Mutations in a minibinder against a Methylocystis M15 family metallopeptidase

The site on this M15 family metallopeptidase from Methylocystis consists mostly of loops, which mix aromatic and aliphatic side chains with positive charges and exposed backbone. A binder must cover the greasy groups while leaving the polar ones with partners or access to water. Here a 74-residue minibinder is mutated in successive candidates, each built on and compared with the best design so far, called the baseline. All structures and changes in binding are computed rather than measured.

Target sequence: MTLWPKQSECAAFYGDPRGAYGLANATWEARSLVYISPPYRIFFLGKPARMRVHKKCADAFMAWLEAVWANSGKDPKVIKDWGMDNYGGGYNFRLMTGGRAISMHGYGCAADFDAPRNGWRDRTPHFATLREQIVKPFLALGGVWGGDWDGDGDSLDERSCDGMHYQFARLG

Starting binder: MTAEERFDKLREELRELLQEFQGSSSVDPEFYALASKFLDYVDRKSSDDADEFLDPSDYFKLQRIVEYLRARRQ

This is the structural model for those sequences.
């Protein structure tokens, strides 16, 4: 199992994505990011999409989505019902609201799914009902789910709960 | 609103903002050139790949550039 960096270690592990004007560094983008094609179709705002992620966690994202696909019985209707075809984005360079910290999406190590049923500060995210099928396969790869940041089954009450969010970076 | 409609609205807004700031000292020339090149890129991609595929990172970058210019309008 890969030991992913703490959030504070992401610049050392994934490289520093910062560029000028609040945009990402183009050299880092070209060197660090890859497109992956999940084993099933995903959609961003209703249009077919690809995932763009950091090359260092690309295989892990693929392994997760292959497990999700297998757990669905390879049925696109089940995937849709689960919300795992409703992609919210992967790589997205931006600073965190109110701070200078880079969003984990800004390193290419995070992806969002099914925002409508797994919203920020939603204490009852849809994915909490799908732990075996979706969340646990991600945790088994060493990832962290935003619906339960510390993995104790209790973070659903936290004000920073973000059930759409999956990342290959640890708290700290 | 569909992804295509959202993308098209931002792309057209970027076009309008760049026309508004043409020759303006309110925007760093290096940024203006970067934004212009990105508009050319997304125009070509929209023309070549209109029905198959949206790259969300292009959408997010377009948002970022438009927000930057909006902040300089006033």
């Amino acid at each position: 199992m890969t030991l992913w960096p703490k959030q504070s270690e992401c610049a050392a592990f994934y490289g520093d994505p910062r560029g000028a004007y609040g945009l990402a560094n183009a050299t880092w983008e070209a060197r660090s990011l890859v497109y992956i094609s999940p084993p099933y179709r995903i959609f961003f705002l209703g249009k077919p999409a690809r995932m763009r992620v950091h090359k260092k966690c690309a295989d892990a994202f693929m392994a997760w989505l292959e497990a999700v696909w297998a757990n669905s019985g390879k049925d696109p209707k089940v995937i849709k019902d689960w919300g795992m075809d409703n992609y919210g984005g992967g790589y997205n360079f931006r600073l965190m609201t109110g701070g200078r910290a880079i969003s984990m999406h800004g390193y290419g190590c995070a992806a969002d799914f099914d925002a409508p049923r797994n919203g920020w500060r939603d204490r009852t995210p849809h994915f909490a009902t799908l732990r075996e099928q979706i969340v646990k396969p991600f945790l088994a790869l060493g990832g962290v789910w935003g619906g339960d940041w510390d993995g104790d089954g209790d973070s659903l009450d936290e004000r920073s709960c973000d059930g759409m969010h999956y990342q290959f970076a640890r708290l700290g | 609103m569909t992804a295509e409609e959202r993308f098209d609205k931002l792309r057209e807004e970027l076009r309008e903002l760049l026309q508004e700031f043409q020759g303006s000292s309110s925007v760093d020339p290096e940024f203006y050139a970067l934004a212009s090149k990105f508009l050319d890129y997304v125009d070509r991609k929209s023309s070549d790949d209109a029905d198959e595929f949206l790259d969300p990172s292009d959408y997010f970058k377009l948002q970022r550039i438009v927000e930057y210019l909006r902040a300089r309008r006033q």

The first candidate, E4D/F31M/K45D, is predicted to improve binding. In the binder's second helix, Phe31 touches target Tyr21, whereas flexible Met31 also reaches Leu23, plausibly covering this hydrophobic patch better. Binder Asp4 preserves the salt bridge to target Lys47, position 45 has no lasting contact, and binder Tyr59 leaves target Leu45. All three mutations carry forward, with their separate effects unresolved.

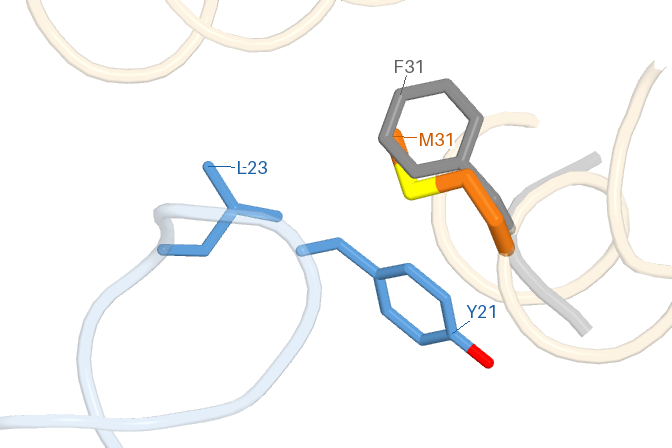
F31M is shown beside target Tyr21 and Leu23, with the old side chain gray, the new one orange and target residues blue. These views use one predicted model apiece and draw its polar contacts as dashes; only those that persist from model to model count as bonds in the text.

A3F/D28L/F60A is predicted to impair binding severely. In the baseline, binder Ala3 rests against target Leu45 and Lys47, binder Asp28 hydrogen-bonds to target Tyr21, and Phe60, in the binder's third helix, meets target Phe44, Gly89 and Asn92. The candidate cannot be placed reliably, so crowding, a lost hydrogen bond and an emptied space are only possible explanations.

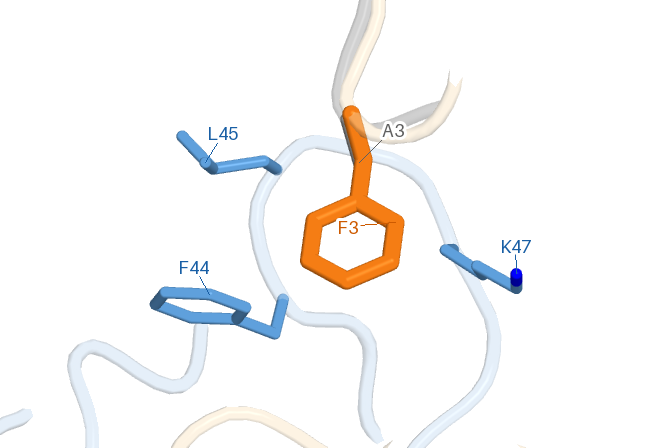
A3F is shown with target Phe44, Leu45 and Lys47.

F60M/E67Q also greatly impairs predicted binding. Binder Met60 retains target Asn92 but loses Phe44 and Gly89, and binder Leu54 loses its backbone hydrogen bonds to target Pro48 and Arg50. Since binder position 67 has no steady partner before or after, removal of the flat aromatic ring is the likelier cause.

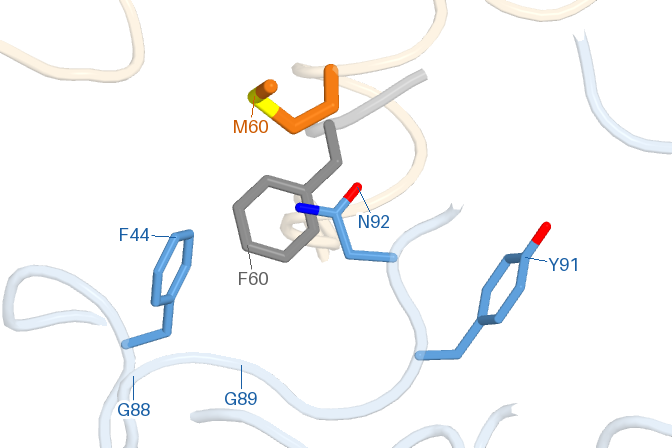
F60M is shown among target Phe44, Gly89 and Asn92.

With R6V/R64Q, the prediction is impaired binding. Binder Arg64 lies against target Leu23, near the like charge of Arg94, while Gln64 instead hydrogen-bonds to the backbone of target Phe93. Binder Val6 gives up a marginal contact with target Leu45. Relieving repulsion might be expected to help, so the contacts do not readily explain the result.

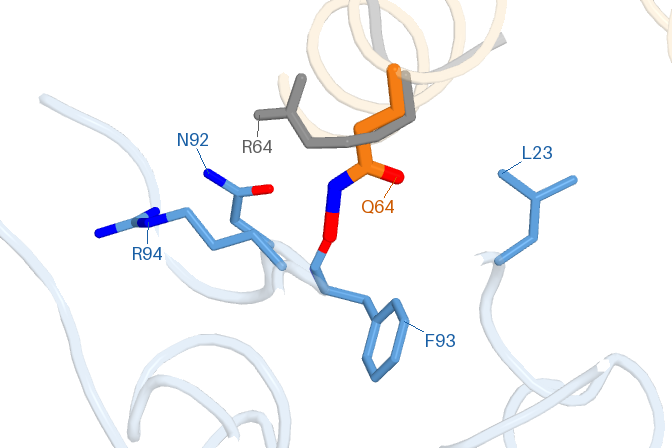
R64Q is shown with target Leu23, Phe93 and Arg94.

D28P/D51N/E52D/L54A leaves predicted binding essentially unchanged. In the binder's loops, Pro28 and Asn51 forfeit hydrogen bonds to target Tyr21 and Lys47, respectively, and Asp52 stays peripheral. Binder Ala54 keeps both backbone hydrogen bonds, which need no large side chain, and binder Asp55 gains a salt bridge to target Arg50. Gains and losses may cancel, and the baseline stands.

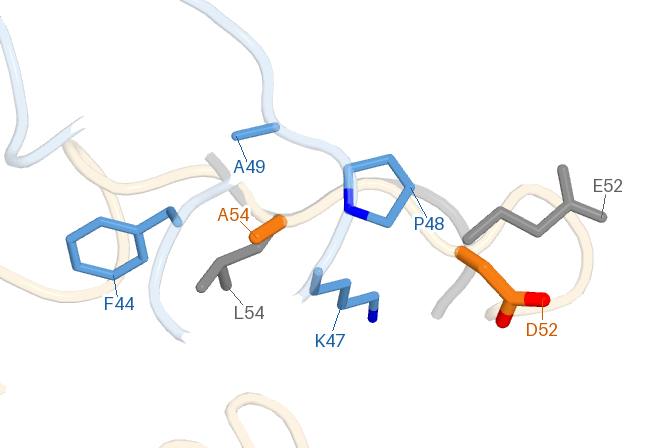
L54A and E52D are shown with target Phe44, Lys47, Pro48 and Ala49.

Predicted binding improves with L34I/F53E. Binder Leu34 has no persistent contact in the baseline, but Ile34 reaches target Tyr21. Binder Glu53 loses the phenylalanine's contact with target Ala49 while remaining against Pro48 and Arg50, where a negative charge may suit the basic surroundings. Either mutation could be responsible, and both enter the baseline.

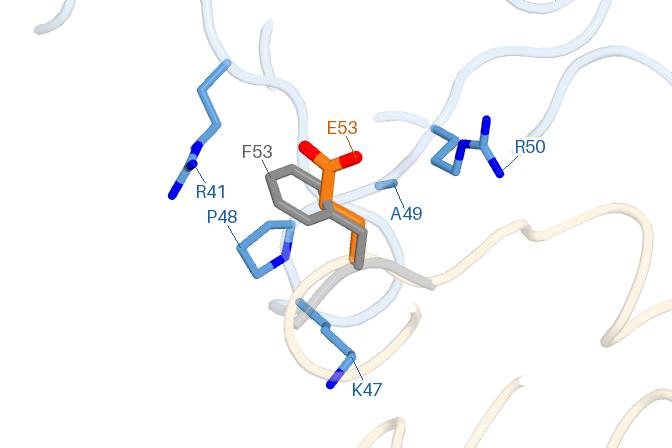
F53E is shown with target Pro48, Ala49 and Arg50.

E52Q/D55Y/F60Y/R64V is predicted to impair binding sharply, and no dependable complex emerges. Besides altering peripheral position 52, it replaces binder Asp55, which hydrogen-bonds to target Tyr35, and binder Arg64, which contacts target Arg94. The hydroxyl added at binder position 60 may be hard to accommodate, but the cause cannot be isolated.

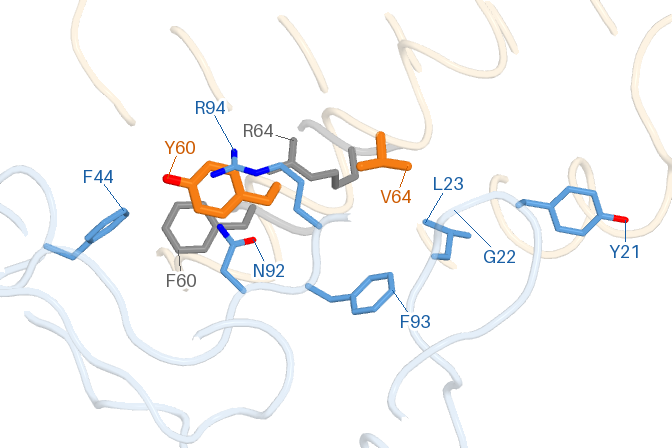
F60Y and R64V are shown with target Leu23, Phe44, Asn92 and Arg94.

For A3T/E52I/F60M, modelled binding is greatly impaired. Binder Met60 again holds only target Asn92, consistent with a chain that cannot cover the same surface as a ring. Binder Thr3 loses target Lys47, Ile52 makes no stable contact, and the hydrogen bond from binder Glu30 to target Tyr21 disappears.

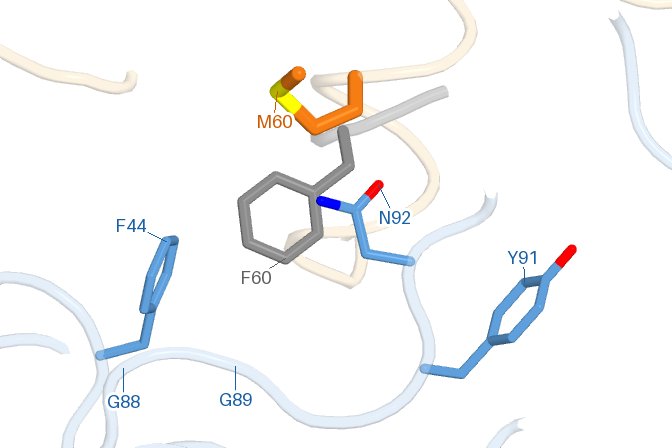
F60M is shown near target Phe44, Gly89, Tyr91 and Asn92.

M31F/F60L is likewise expected to impair binding strongly. The restored binder Phe31 touches both target Tyr21 and Leu23, as methionine does, whereas binder Leu60 loses target Phe44 and Gly89. This suggests that hydrophobicity alone is insufficient at position 60, although a salt bridge from binder Lys61 to target Glu29 is also lost.

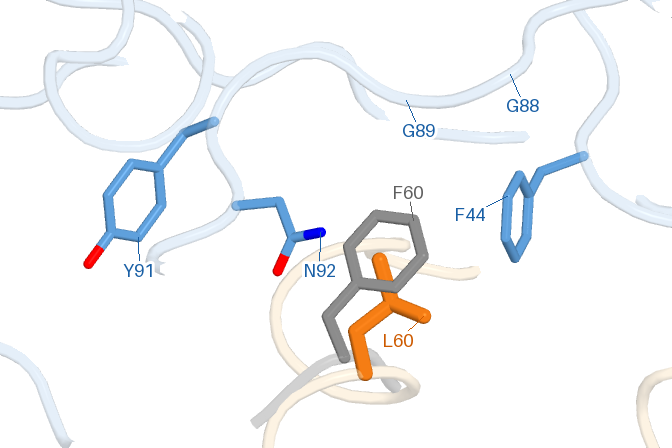
F60L is shown among target Phe44, Gly89 and Asn92.

D51E/E53A/F60V/R64H impairs computed binding by a wide margin. The binder shifts, bringing its Val60 against target Asn92 and Arg94, and its His64 against the target loop from Tyr21 to Leu23. Binder Glu51 gains target Arg50 as Ala53 loses it. The new contacts apparently fail to compensate for binder positions 54 and 60 both leaving target Phe44.

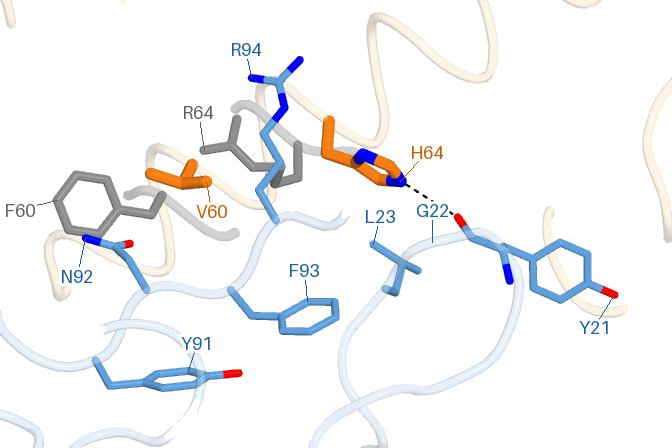
F60V and R64H are shown with target Tyr21, Leu23, Asn92 and Arg94.

R6N/I34P/E52L is predicted to impair binding heavily. None of the new residues keeps a regular contact, and target Tyr21 loses both its packing against binder position 34 and its hydrogen bond with binder Glu30. Proline lacks the amide hydrogen that a helix needs, so distortion of the second helix is a reasonable inference.

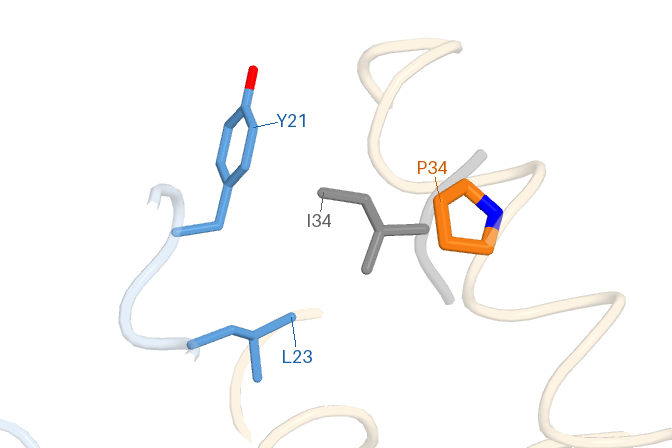
I34P is shown beside target Tyr21 and Leu23.

Binding is predicted to be severely impaired by D4E/L54K/F60I, which yields no trustworthy bound structure. Binder Glu4 pairs with target Lys47 in the starting design, making it the least likely culprit. Binder Lys54 would put positive charge beside that same lysine, and Ile60 replaces the ring with a branched chain.

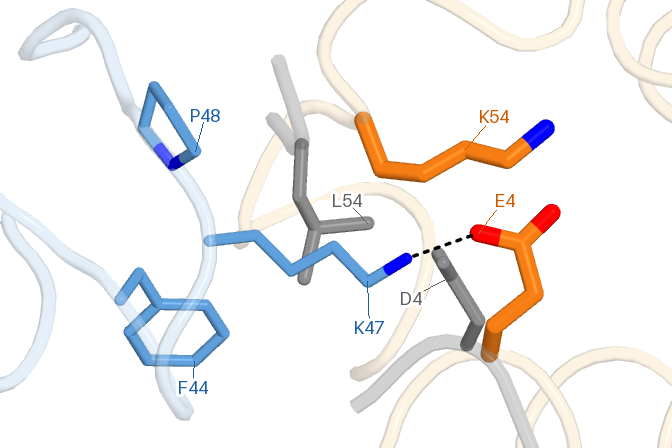
L54K and D4E are shown with target Phe44, Lys47 and Pro48.

R6A/V42Q/D51N/L54A is predicted to improve binding. Binder Ala54 releases target Phe44 but retains Lys47 and the backbone bonds to Pro48 and Arg50, while the other mutated residues make little or no contact. Hydrogen bonds form between the backbones of binder Ala3 and target Leu45, and from binder Arg64 to target Asn92, although binder Ser57 loses target Arg52 and Tyr91. The binder may simply seat better. All four mutations are kept, but L54A, also present in an earlier neutral candidate, cannot be given the credit.

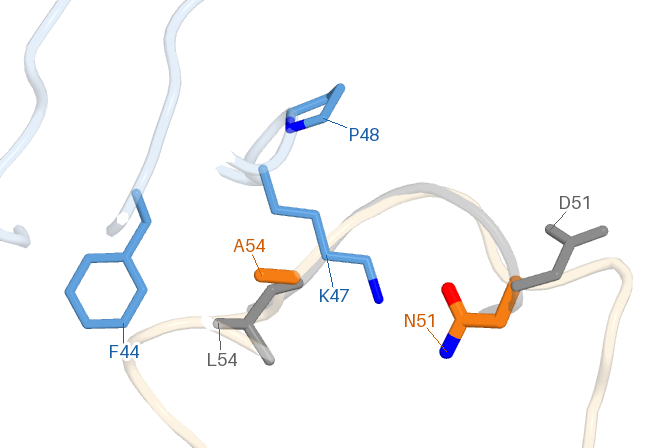
L54A and D51N are shown with target Phe44, Lys47 and Pro48.

D40A/E52D makes no appreciable difference to predicted binding and is not retained. Binder position 40 has no steady partner, and position 52 only grazes target Lys47 and Pro48 with either acid. Binder Ser57 and Phe60 regain target Arg52 and Phe44, respectively, without evident benefit.

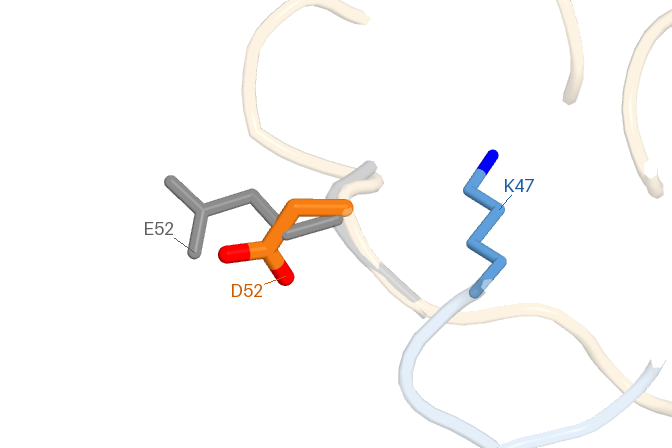
E52D is shown beside target Lys47.

M1V/D28Q/Y59T is predicted to impair binding. Binder Gln28 still touches target Tyr21 but lacks the aspartate's hydrogen bond, and the short Thr59 loses the tyrosine's contact with target Phe44. Either loss could matter, whereas binder position 1 only brushes target Leu45 in both forms.

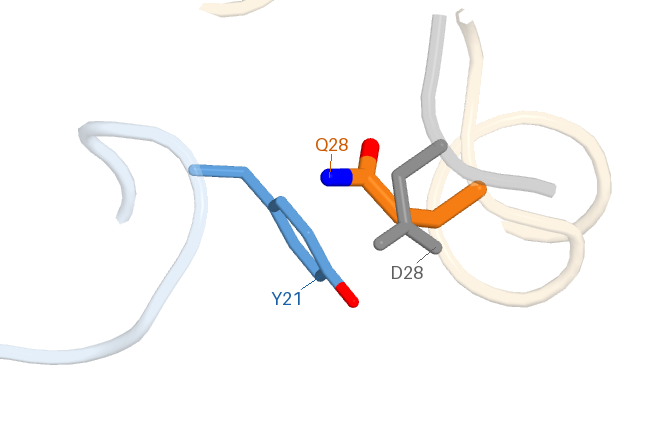
D28Q is shown beside target Tyr21.

The best design therefore carries E4D/R6A/F31M/L34I/V42Q/K45D/D51N/F53E/L54A. Its interface is confidently modelled, and its predicted binding is greatly improved over the start.

Final binder: MTADEAFDKLREELRELLQEFQGSSSVDPEMYAIASKFLDYQDRDSSDDANEEADPSDYFKLQRIVEYLRARRQ

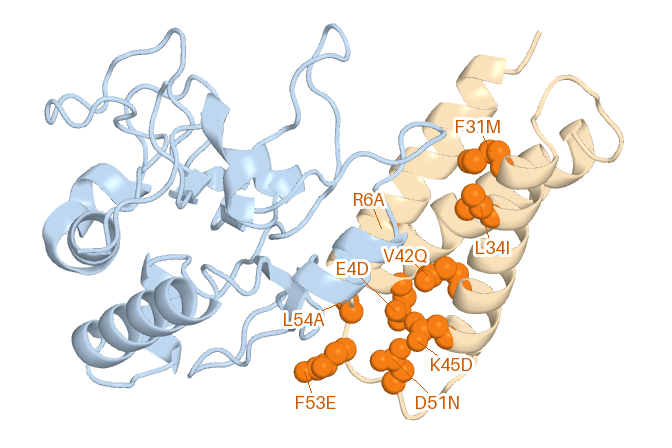
The final complex is shown with the target pale blue, the binder pale orange and side chains that differ from the start as orange spheres.

The predictions most consistently favor phenylalanine at binder position 60, against target Gly89 and Asn92. Every candidate with alanine, methionine, leucine, valine, isoleucine or tyrosine there fares far worse, although each carries other mutations. Around target Tyr21 and Leu23, the favored binder supplies hydrogen bonds from Asp28 and Glu30 and packing from Met31, Ile34, Ile65 and Tyr68. Its Pro56 and Tyr59 cover target Phe44, while its Asp55 and Arg64 hydrogen-bond to target Tyr35 and Asn92.

Along the target loop from Leu45 to Arg50, the predictions favor backbone pairing at binder positions 3 and 54, where alanine suffices, and acidic side chains at 4 and 53. They argue, always from combined mutations, against bulk at binder position 3, proline at 34, positive charge at 54 and a short side chain at 59.